# Mutating a minibinder against ribosomal protein bL21

A glutamine on one strand of the target lies at a busy part of this site, where the starting binder both packs against it and forms hydrogen bonds. The target is the large ribosomal subunit protein bL21 from Planctomycetota, possibly a single domain of it. All structures and binding effects here come from computation, not experiment.

Target sequence: MYAIICDGGRQFKVEKDQLLDIDYRDTAETGDKIEFDRVLAIGGDAGLKLGQPTVSGAKVTASVVGLEKGEKIYIQKYRRRKNYDVRTGHRQKYTRIKIESIDG

Starting binder, 91 residues: GLSEKDFWALIAFLALDGSYDKRKNILTIIVSKKDAEMIRREYSGMFRYFKLKKISDKEYRLTTSKKSLIEYVFRKLRQEGYYGVIKKINQ

Folding the sequences together gives this model.
Amino acid sequence: MYAIICDGGRQFKVEKDQLLDIDYRDTAETGDKIEFDRVLAIGGDAGLKLGQPTVSGAKVTASVVGLEKGEKIYIQKYRRRKNYDVRTGHRQKYTRIKIESIDG
Amino acid sequence: GLSEKDFWALIAFLALDGSYDKRKNILTIIVSKKDAEMIRREYSGMFRYFKLKKISDKEYRLTTSKKSLIEYVFRKLRQEGYYGVIKKINQ
Repeated sequence: MYAIICDGGRQFKVEKDQLLDIDYRDTAETGDKIEFDRVLAIGGDAGLKLGQPTVSGAKVTASVVGLEKGEKIYIQKYRRRKNYDVRTGHRQKYTRIKIESIDG
Repeated sequence: GLSEKDFWALIAFLALDGSYDKRKNILTIIVSKKDAEMIRREYSGMFRYFKLKKISDKEYRLTTSKKSLIEYVFRKLRQEGYYGVIKKINQ
């Protein structure tokens, strides 16, 4: 059984017990529960349910695992007045979650 | 364009196993035989834009090169605030 969920403008195909990195939520702490009520589809042995846009009554529940950081990238800055290059390291933050249940 | 029903069905299939070839301007979705039959039967507004091809006993490929549909899909996705629906984009 799988579902397609929405978080913000992103869509994810998820299964129970899957780990998933979503856009960072600064209020989310390890162990917090997250519910996704925007479910575009639910699929499995019983067939495919499609939403218009969402499957009515469907819900995916997850728990927060913690903070994750992506690959380090370098952000180049040019300071015209001083005329030198500055490169700053950056790692995009994500909230890692575990899919606990798919209902719908 | 598409009806809301057909649009959101297409978006779901694109999210499941869709691809876009930027150079050729082709949208592709891979579906099971069962889902291909359902799409033909219940989503004819969407289906009429696609060519269906069997690729194995279990998988079928729907492809479209219809520029008007592809432009509509990307425009409507932007309007809805959806990005990253299609995970496989060939440059």

Each variant is made from, and compared with, the best design so far, called the reference. Mutations are always in the binder.

## Lys5Glu

Lys5, in helix 1, packs against target Gln52. I only have budget for variants predicted to improve binding. Does Lys5Glu qualify?

Prediction: It doesn't; binding drops sharply. No reliable pose emerges. The shorter, negative side chain may suit this target loop poorly.

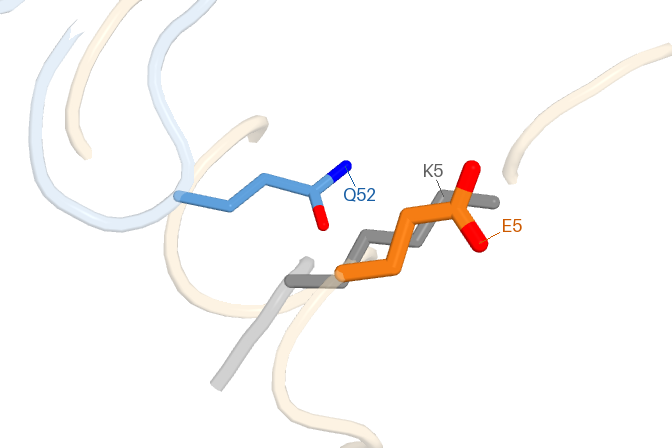
Lys5Glu beside target Gln52, with the old side chain gray, the new one orange and target residues blue. Only one of the repeated predictions is pictured each time, with dashes for its possible hydrogen bonds; some don't hold up in repeat predictions, and the text doesn't count them.

## Ala15Asn/Leu16Met/Val85Ala

In helix 1, Ala15 touches target Ile4, and Leu16 touches Tyr2, Ile4 and Lys13. Val85, in helix 5, packs on target Gln11 and hydrogen-bonds to it through its backbone. Is this variant likely to be stickier?

Prediction: No, likely less sticky. Its pose is uncertain. Disturbed nonpolar packing is plausible, but no mutation can be singled out.

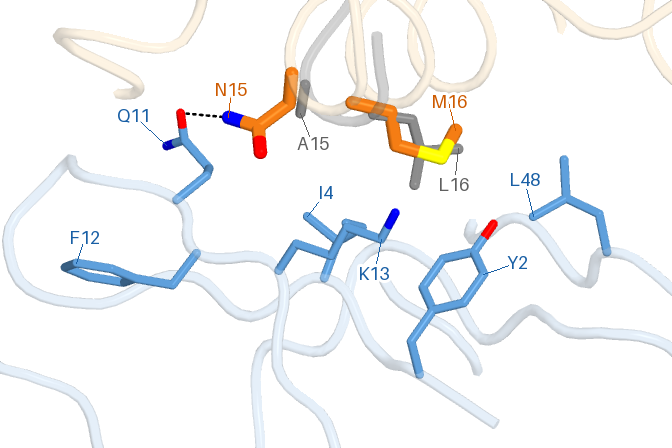
Leu16Met and Ala15Asn near target Tyr2, Ile4 and Lys13.

## Ala9Tyr

Ala9, in helix 1, grazes target Leu50. Can Ala9Tyr be expected to out-bind the reference?

Prediction: No, it falls far short. The binder finds no convincing pose, perhaps because there is no room for a ring here.

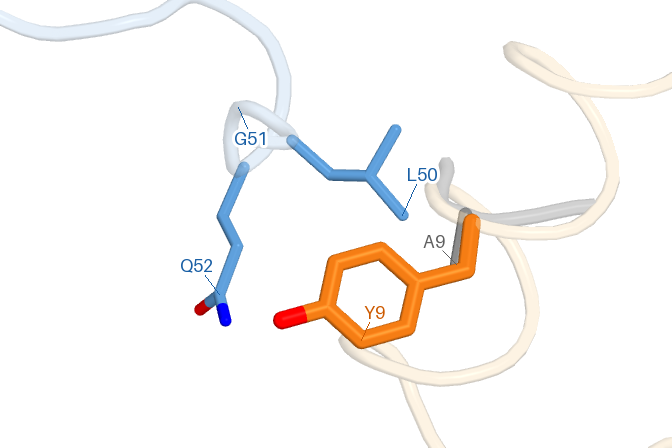
Ala9Tyr beside target Leu50, Gly51 and Gln52.

## Phe13Leu

Phe13, in helix 1, lies against target Leu48 and Leu50. If only predicted gains earn a place in my budget, does Phe13Leu qualify?

Prediction: It qualifies; binding goes up. Leu13 keeps the Leu50 contact, while binder Leu16 and Asp35 now reach Leu48 and binder Ala12 meets target Leu40. Binder Trp8 loses target Gln52, and Ala15 loses Ile4. A smaller hydrophobic side chain may let its neighbors settle closer. This variant becomes the reference.

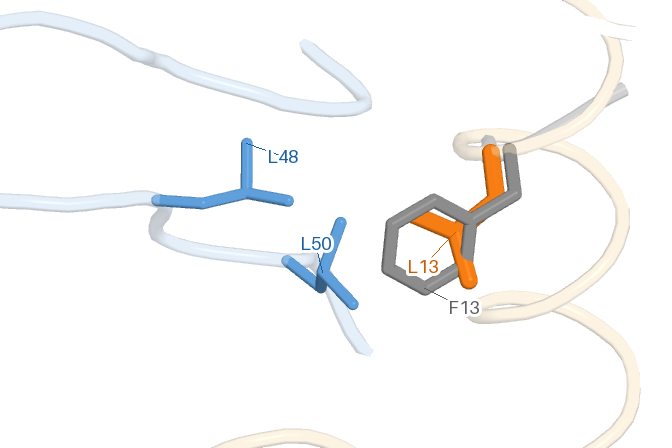
Phe13Leu with target Leu48 and Leu50.

## Leu16Tyr/Gly81Ser/Tyr83Phe

Leu16 packs on target Tyr2, Ile4, Lys13 and Leu48. Gly81, in a loop, brushes target Gly9, while Tyr83, in helix 5, packs on Gly9 and pairs with its backbone. Is this combination likely to make the binder stickier?

Prediction: No, likely much less sticky. Tyr16 hydrogen-bonds to Tyr2 but leaves Ile4 and Lys13. Phe83 loses the backbone bond and, like Ser81, only skims the target. Either loss could contribute.

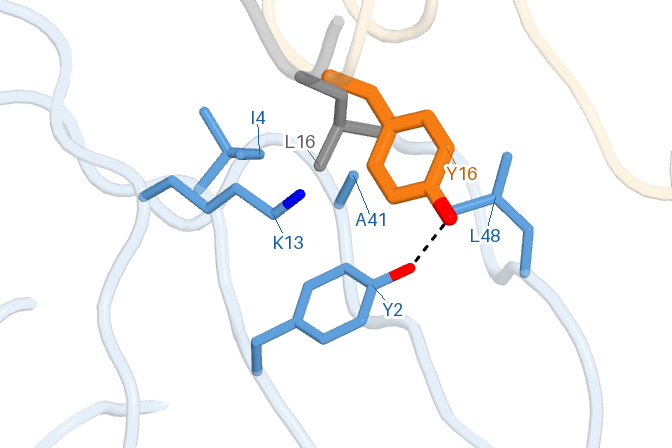
Leu16Tyr among target Tyr2, Ile4, Lys13 and Leu48.

## Lys87Glu

Lys87, in helix 5, hydrogen-bonds to the backbone of target Gln11. Can Lys87Glu out-bind the reference in the model?

Prediction: Yes, it can. Glu87 forms a salt bridge with target Arg10, and binder Gly84 gains a backbone bond to target Gly9, though Leu16 loses Lys13. Replacing a positive charge near an arginine with a negative one probably explains the gain. The reference now carries Phe13Leu/Lys87Glu.

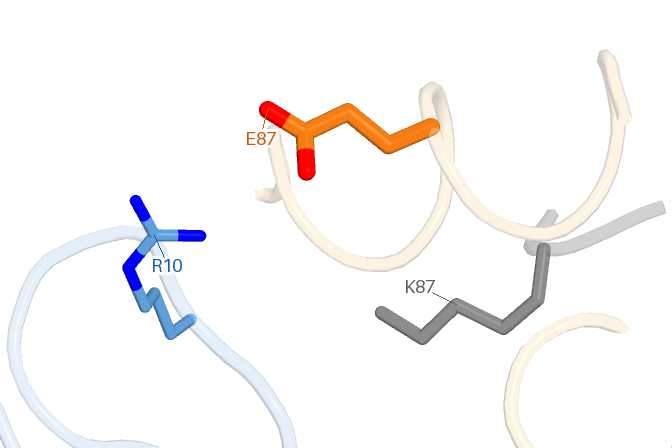
Lys87Glu beside target Arg10, with the old binder laid onto the new pose.

## Ala9Ser/Lys34Gln/Glu80Asp

Ala9 now packs on target Leu50. Lys34, in helix 2, hydrogen-bonds to the backbone of target Asp45, and Glu80, in helix 4, has no lasting contact. My budget covers only predicted improvements. Does this variant qualify?

Prediction: It doesn't; binding falls steeply. Ser9 still meets Leu50 and Asp80 stays off the target, but Gln34 loses the hydrogen bond. That loss, or a polar group against leucine, may be the cost.

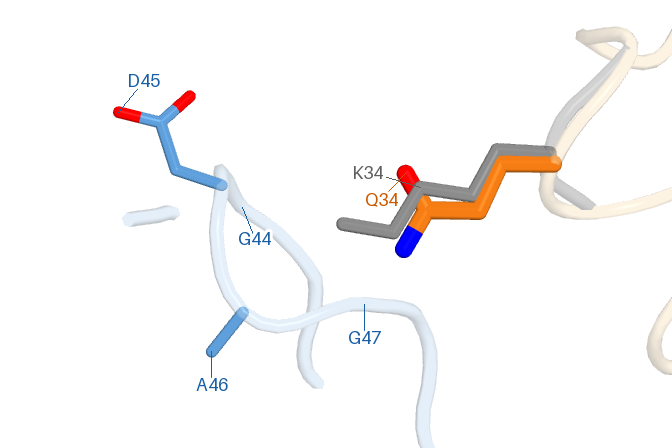
Lys34Gln near target Asp45, Ala46 and Gly47.

## Tyr82Leu/Val85Gln/Ile86Thr

Tyr82, in the loop before helix 5, packs on target Gln11, as does Val85 with its backbone bond. Ile86, in helix 5, makes no stable contact. Is the binder likely to get stickier with these mutations?

Prediction: No, likely about unchanged. Leu82 moves to target Gly9, Gln85 hydrogen-bonds to Gln11, and Thr86 stays clear. Binder Trp8 gains target Leu40 and Ile11 gains Gln11, while Ala12 loses Leu50 and Lys34 loses Asp45. Gains and losses may cancel, and the reference stands.

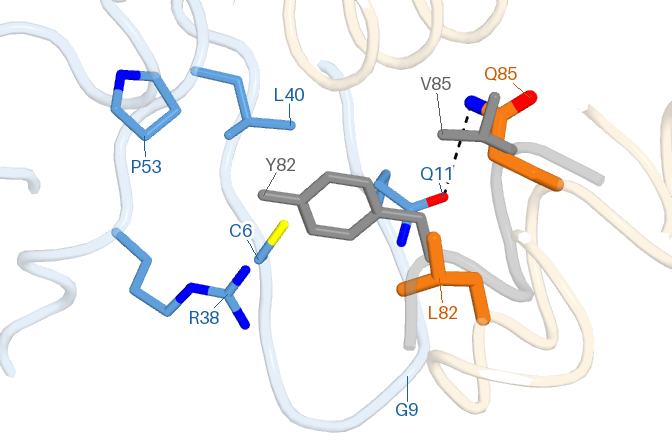
Tyr82Leu and Val85Gln near target Gly9, Gln11 and Leu40.

## Tyr82Leu

The reference still has Tyr82 against target Gln11. Is Tyr82Leu alone expected to out-bind it?

Prediction: No, it falls short. Leu82 also packs on Gln11, but binder Ala12 loses target Leu50. The smaller side chain may support the pose less well in this setting.

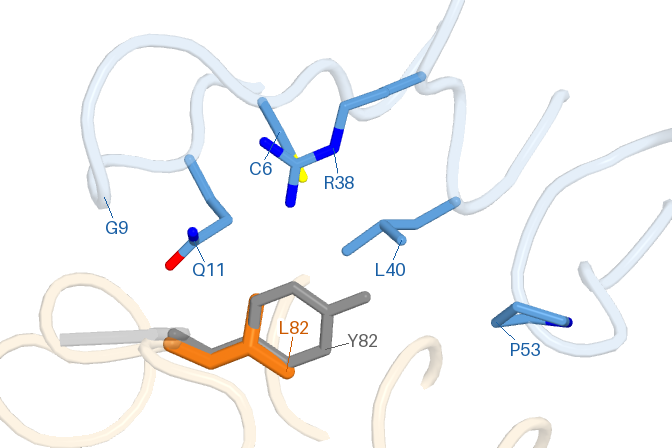
Tyr82Leu near target Gly9, Gln11 and Leu40.

## Lys5Leu/Ala12Met/Glu87Ile

Lys5 touches target Gln52, Ala12 in helix 1 touches Leu50, and Glu87 pairs with Arg10. I can afford only variants with better predicted binding. Does this one qualify?

Prediction: It doesn't; binding goes far down. No dependable pose remains. Isoleucine cannot form the salt bridge and methionine may crowd the helix face, but their effects are not separated from that of Lys5Leu.

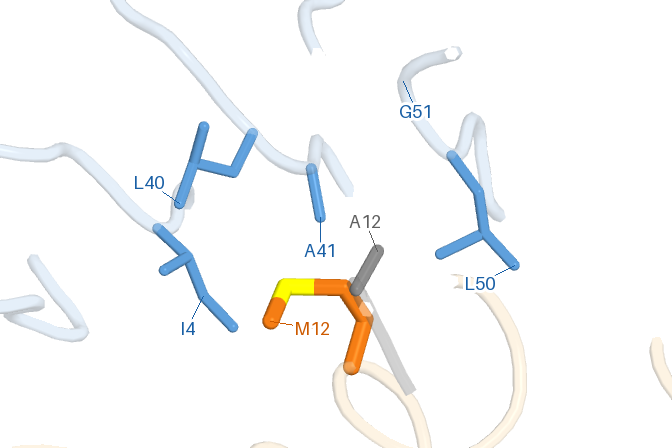
Ala12Met near target Ile4, Leu40 and Leu50.

## Ile86Thr

Ile86 has no persistent contact with the target. Is Ile86Thr on its own likely to make the binder stickier?

Prediction: No, likely less sticky. Thr86 also stays off the target, yet binder Ala12 loses target Leu50. Contacts at position 86 don't explain this; an effect on the binder's own fold is possible.

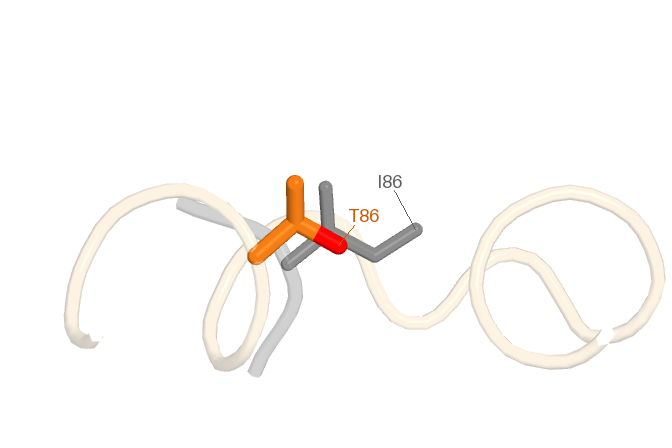
Ile86Thr, with no target residue close enough to draw.

## Ala9Val

Ala9 rests against target Leu50. Should we expect Ala9Val to out-bind the reference?

Prediction: No, it falls well short. As with tyrosine, no trustworthy pose appears. Even valine may be too bulky here, and its branched side chain is less favorable in a helix.

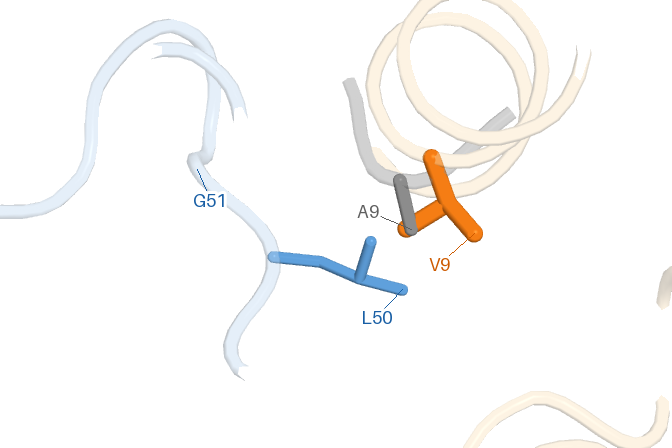
Ala9Val beside target Leu50 and Gly51.

## Asp35Ser

Asp35, in helix 2, packs on target Leu48. With funds only for predicted gains in binding, does Asp35Ser qualify?

Prediction: It doesn't; binding goes down. Ser35 hardly reaches Leu48, and binder Lys34 and Ala12 lose target Asp45 and Leu50, respectively. Serine may be too short to hold helix 2 in place.

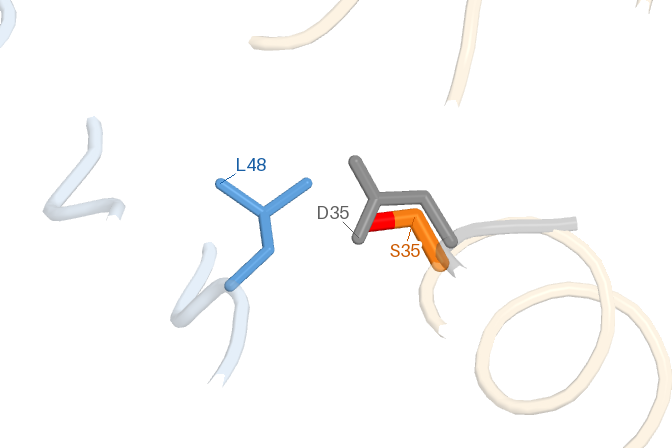
Asp35Ser beside target Leu48.

## Leu77Ile/Tyr82Leu/Val85Gln

Leu77, in helix 4, has no regular contact with the target. Tyr82 and Val85 both sit against target Gln11. Is this set likely to make the binder stickier?

Prediction: Yes, likely much stickier. The pose shifts. Gln85 hydrogen-bonds to Gln11, Leu82 only brushes it, and Ile77 stays off the target. Binder Trp8, Ile11 and Leu16 gain target Leu40, Gln11 and Lys13, respectively. The Trp8 contact with Gln52, Ala12 with Leu50 and Lys34 with Asp45 disappear.

Tyr82Leu/Val85Gln merely tied when accompanied by Ile86Thr, which is unfavorable alone. Keeping Ile86, adding Ile77, or both may therefore let the pair pay off. All three mutations enter the reference.

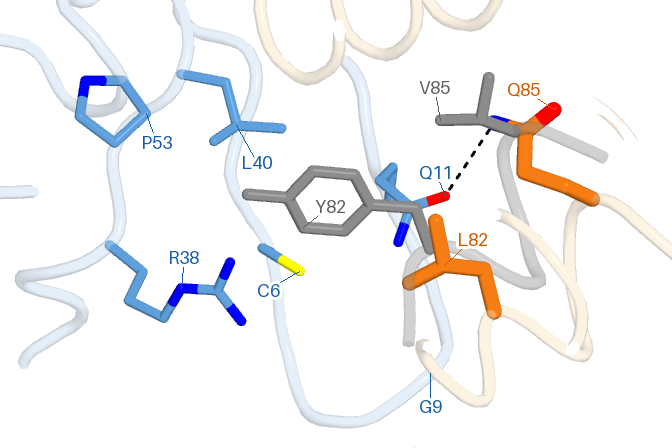
Tyr82Leu and Val85Gln near target Gly9, Gln11 and Leu40.

## Ile11Thr/Asp35Asn/Gln85Asn

Ile11, in helix 1, packs on target Gln11, and Gln85 hydrogen-bonds to it. Asp35 packs on target Leu48 and bonds to its backbone. Can this variant out-bind the reference in the model?

Prediction: No, it falls far short. Thr11 and Asn85 both hydrogen-bond to Gln11, while Asn35 keeps its packing but loses the backbone bond. The new polar contact may not repay that loss and the loss of isoleucine's packing.

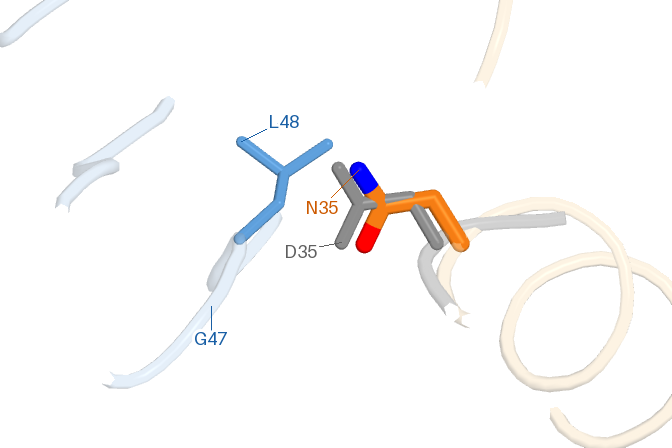
Asp35Asn beside target Gly47 and Leu48.

## Tyr83Asn

Tyr83 pairs with the backbone of target Gly9, packs on Gly9 and Arg10, and hydrogen-bonds to Asp23. My budget requires a predicted improvement. Does Tyr83Asn qualify?

Prediction: It doesn't; binding goes down. Asn83 only grazes Gly9, and binder Gln85 trades its hydrogen bond to target Gln11 for packing. Asparagine probably lacks the reach and surface of the tyrosine.

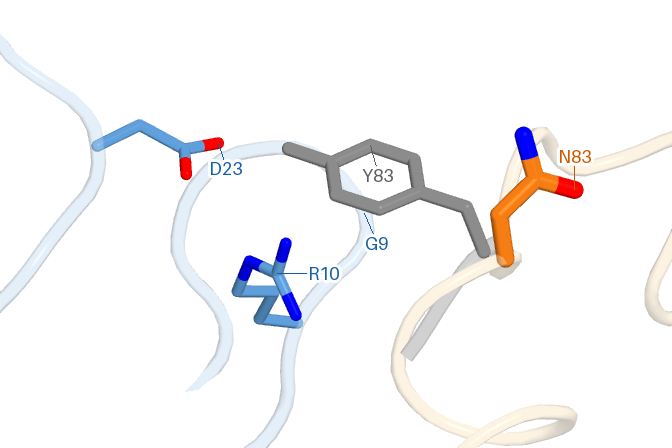
Tyr83Asn with target Gly9, Arg10 and Asp23.

## Ala12Thr/Tyr83Val/Glu87Gly

Ala12 now packs on target Leu40, Tyr83 spans Gly9, Arg10 and Asp23, and Glu87 pairs with Arg10. Are these mutations likely to make the binder stickier?

Prediction: No, likely far less sticky. Thr12 adds target Ile4 and Leu50, and Val83 holds Gly9 and Arg10 but misses Asp23. The salt bridge vanishes, as do the hydrogen bonds from binder Gly84 and Gln85. These polar losses plausibly outweigh the extra packing.

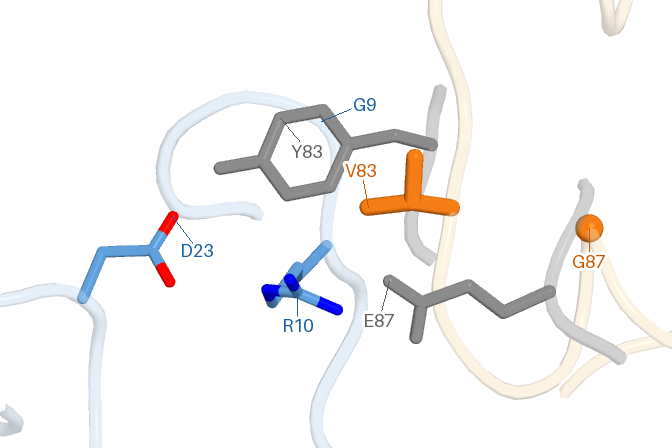
Tyr83Val and Glu87Gly near target Gly9, Arg10 and Asp23.

## The resulting design

The best design is Phe13Leu/Leu77Ile/Tyr82Leu/Val85Gln/Lys87Glu. It is predicted to bind far better than the start, with a confidently modelled interface.

Final sequence: GLSEKDFWALIALLALDGSYDKRKNILTIIVSKKDAEMIRREYSGMFRYFKLKKISDKEYRLTTSKKSLIEYVFRKIRQEGLYGQIEKINQ

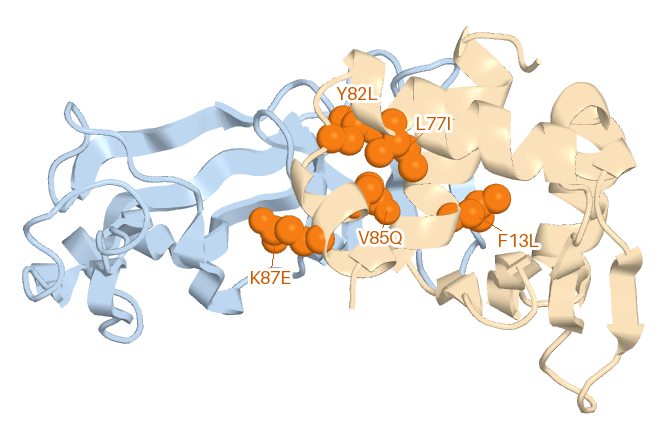
The whole final complex, with the target pale blue, the binder pale orange and side chains that differ from the start as orange spheres.

## What this target wants

The predictions favor nonpolar packing on the target's strands. Binder Trp8 and Ala12 cover target Leu40, Leu13 covers Leu50, and Leu16 spans Tyr2, Ile4, Lys13 and Leu48. At position 13, leucine is preferred to phenylalanine. Binder Met38 and Tyr43 add packing at target Leu50, while Lys34, Asp35 and Tyr43 hydrogen-bond to the nearby target backbone.

Around target Gly9, Arg10 and Gln11, the predictions favor matched polar partners: tyrosine at binder position 83 to reach target Asp23, backbone bonds from positions 83 and 84 to Gly9, and glutamate at 87 for Arg10. Binder Ile11 packs on Gln11 and Gln85 hydrogen-bonds to it, though the gain with Gln85 appears only alongside Ile77 and Leu82.

The predictions argue against enlarging binder Ala9, making Lys5 acidic, or shortening Asp35 or Tyr83. They also caution against treating positions off the interface as free to change, since even Ile86Thr weakens computed binding.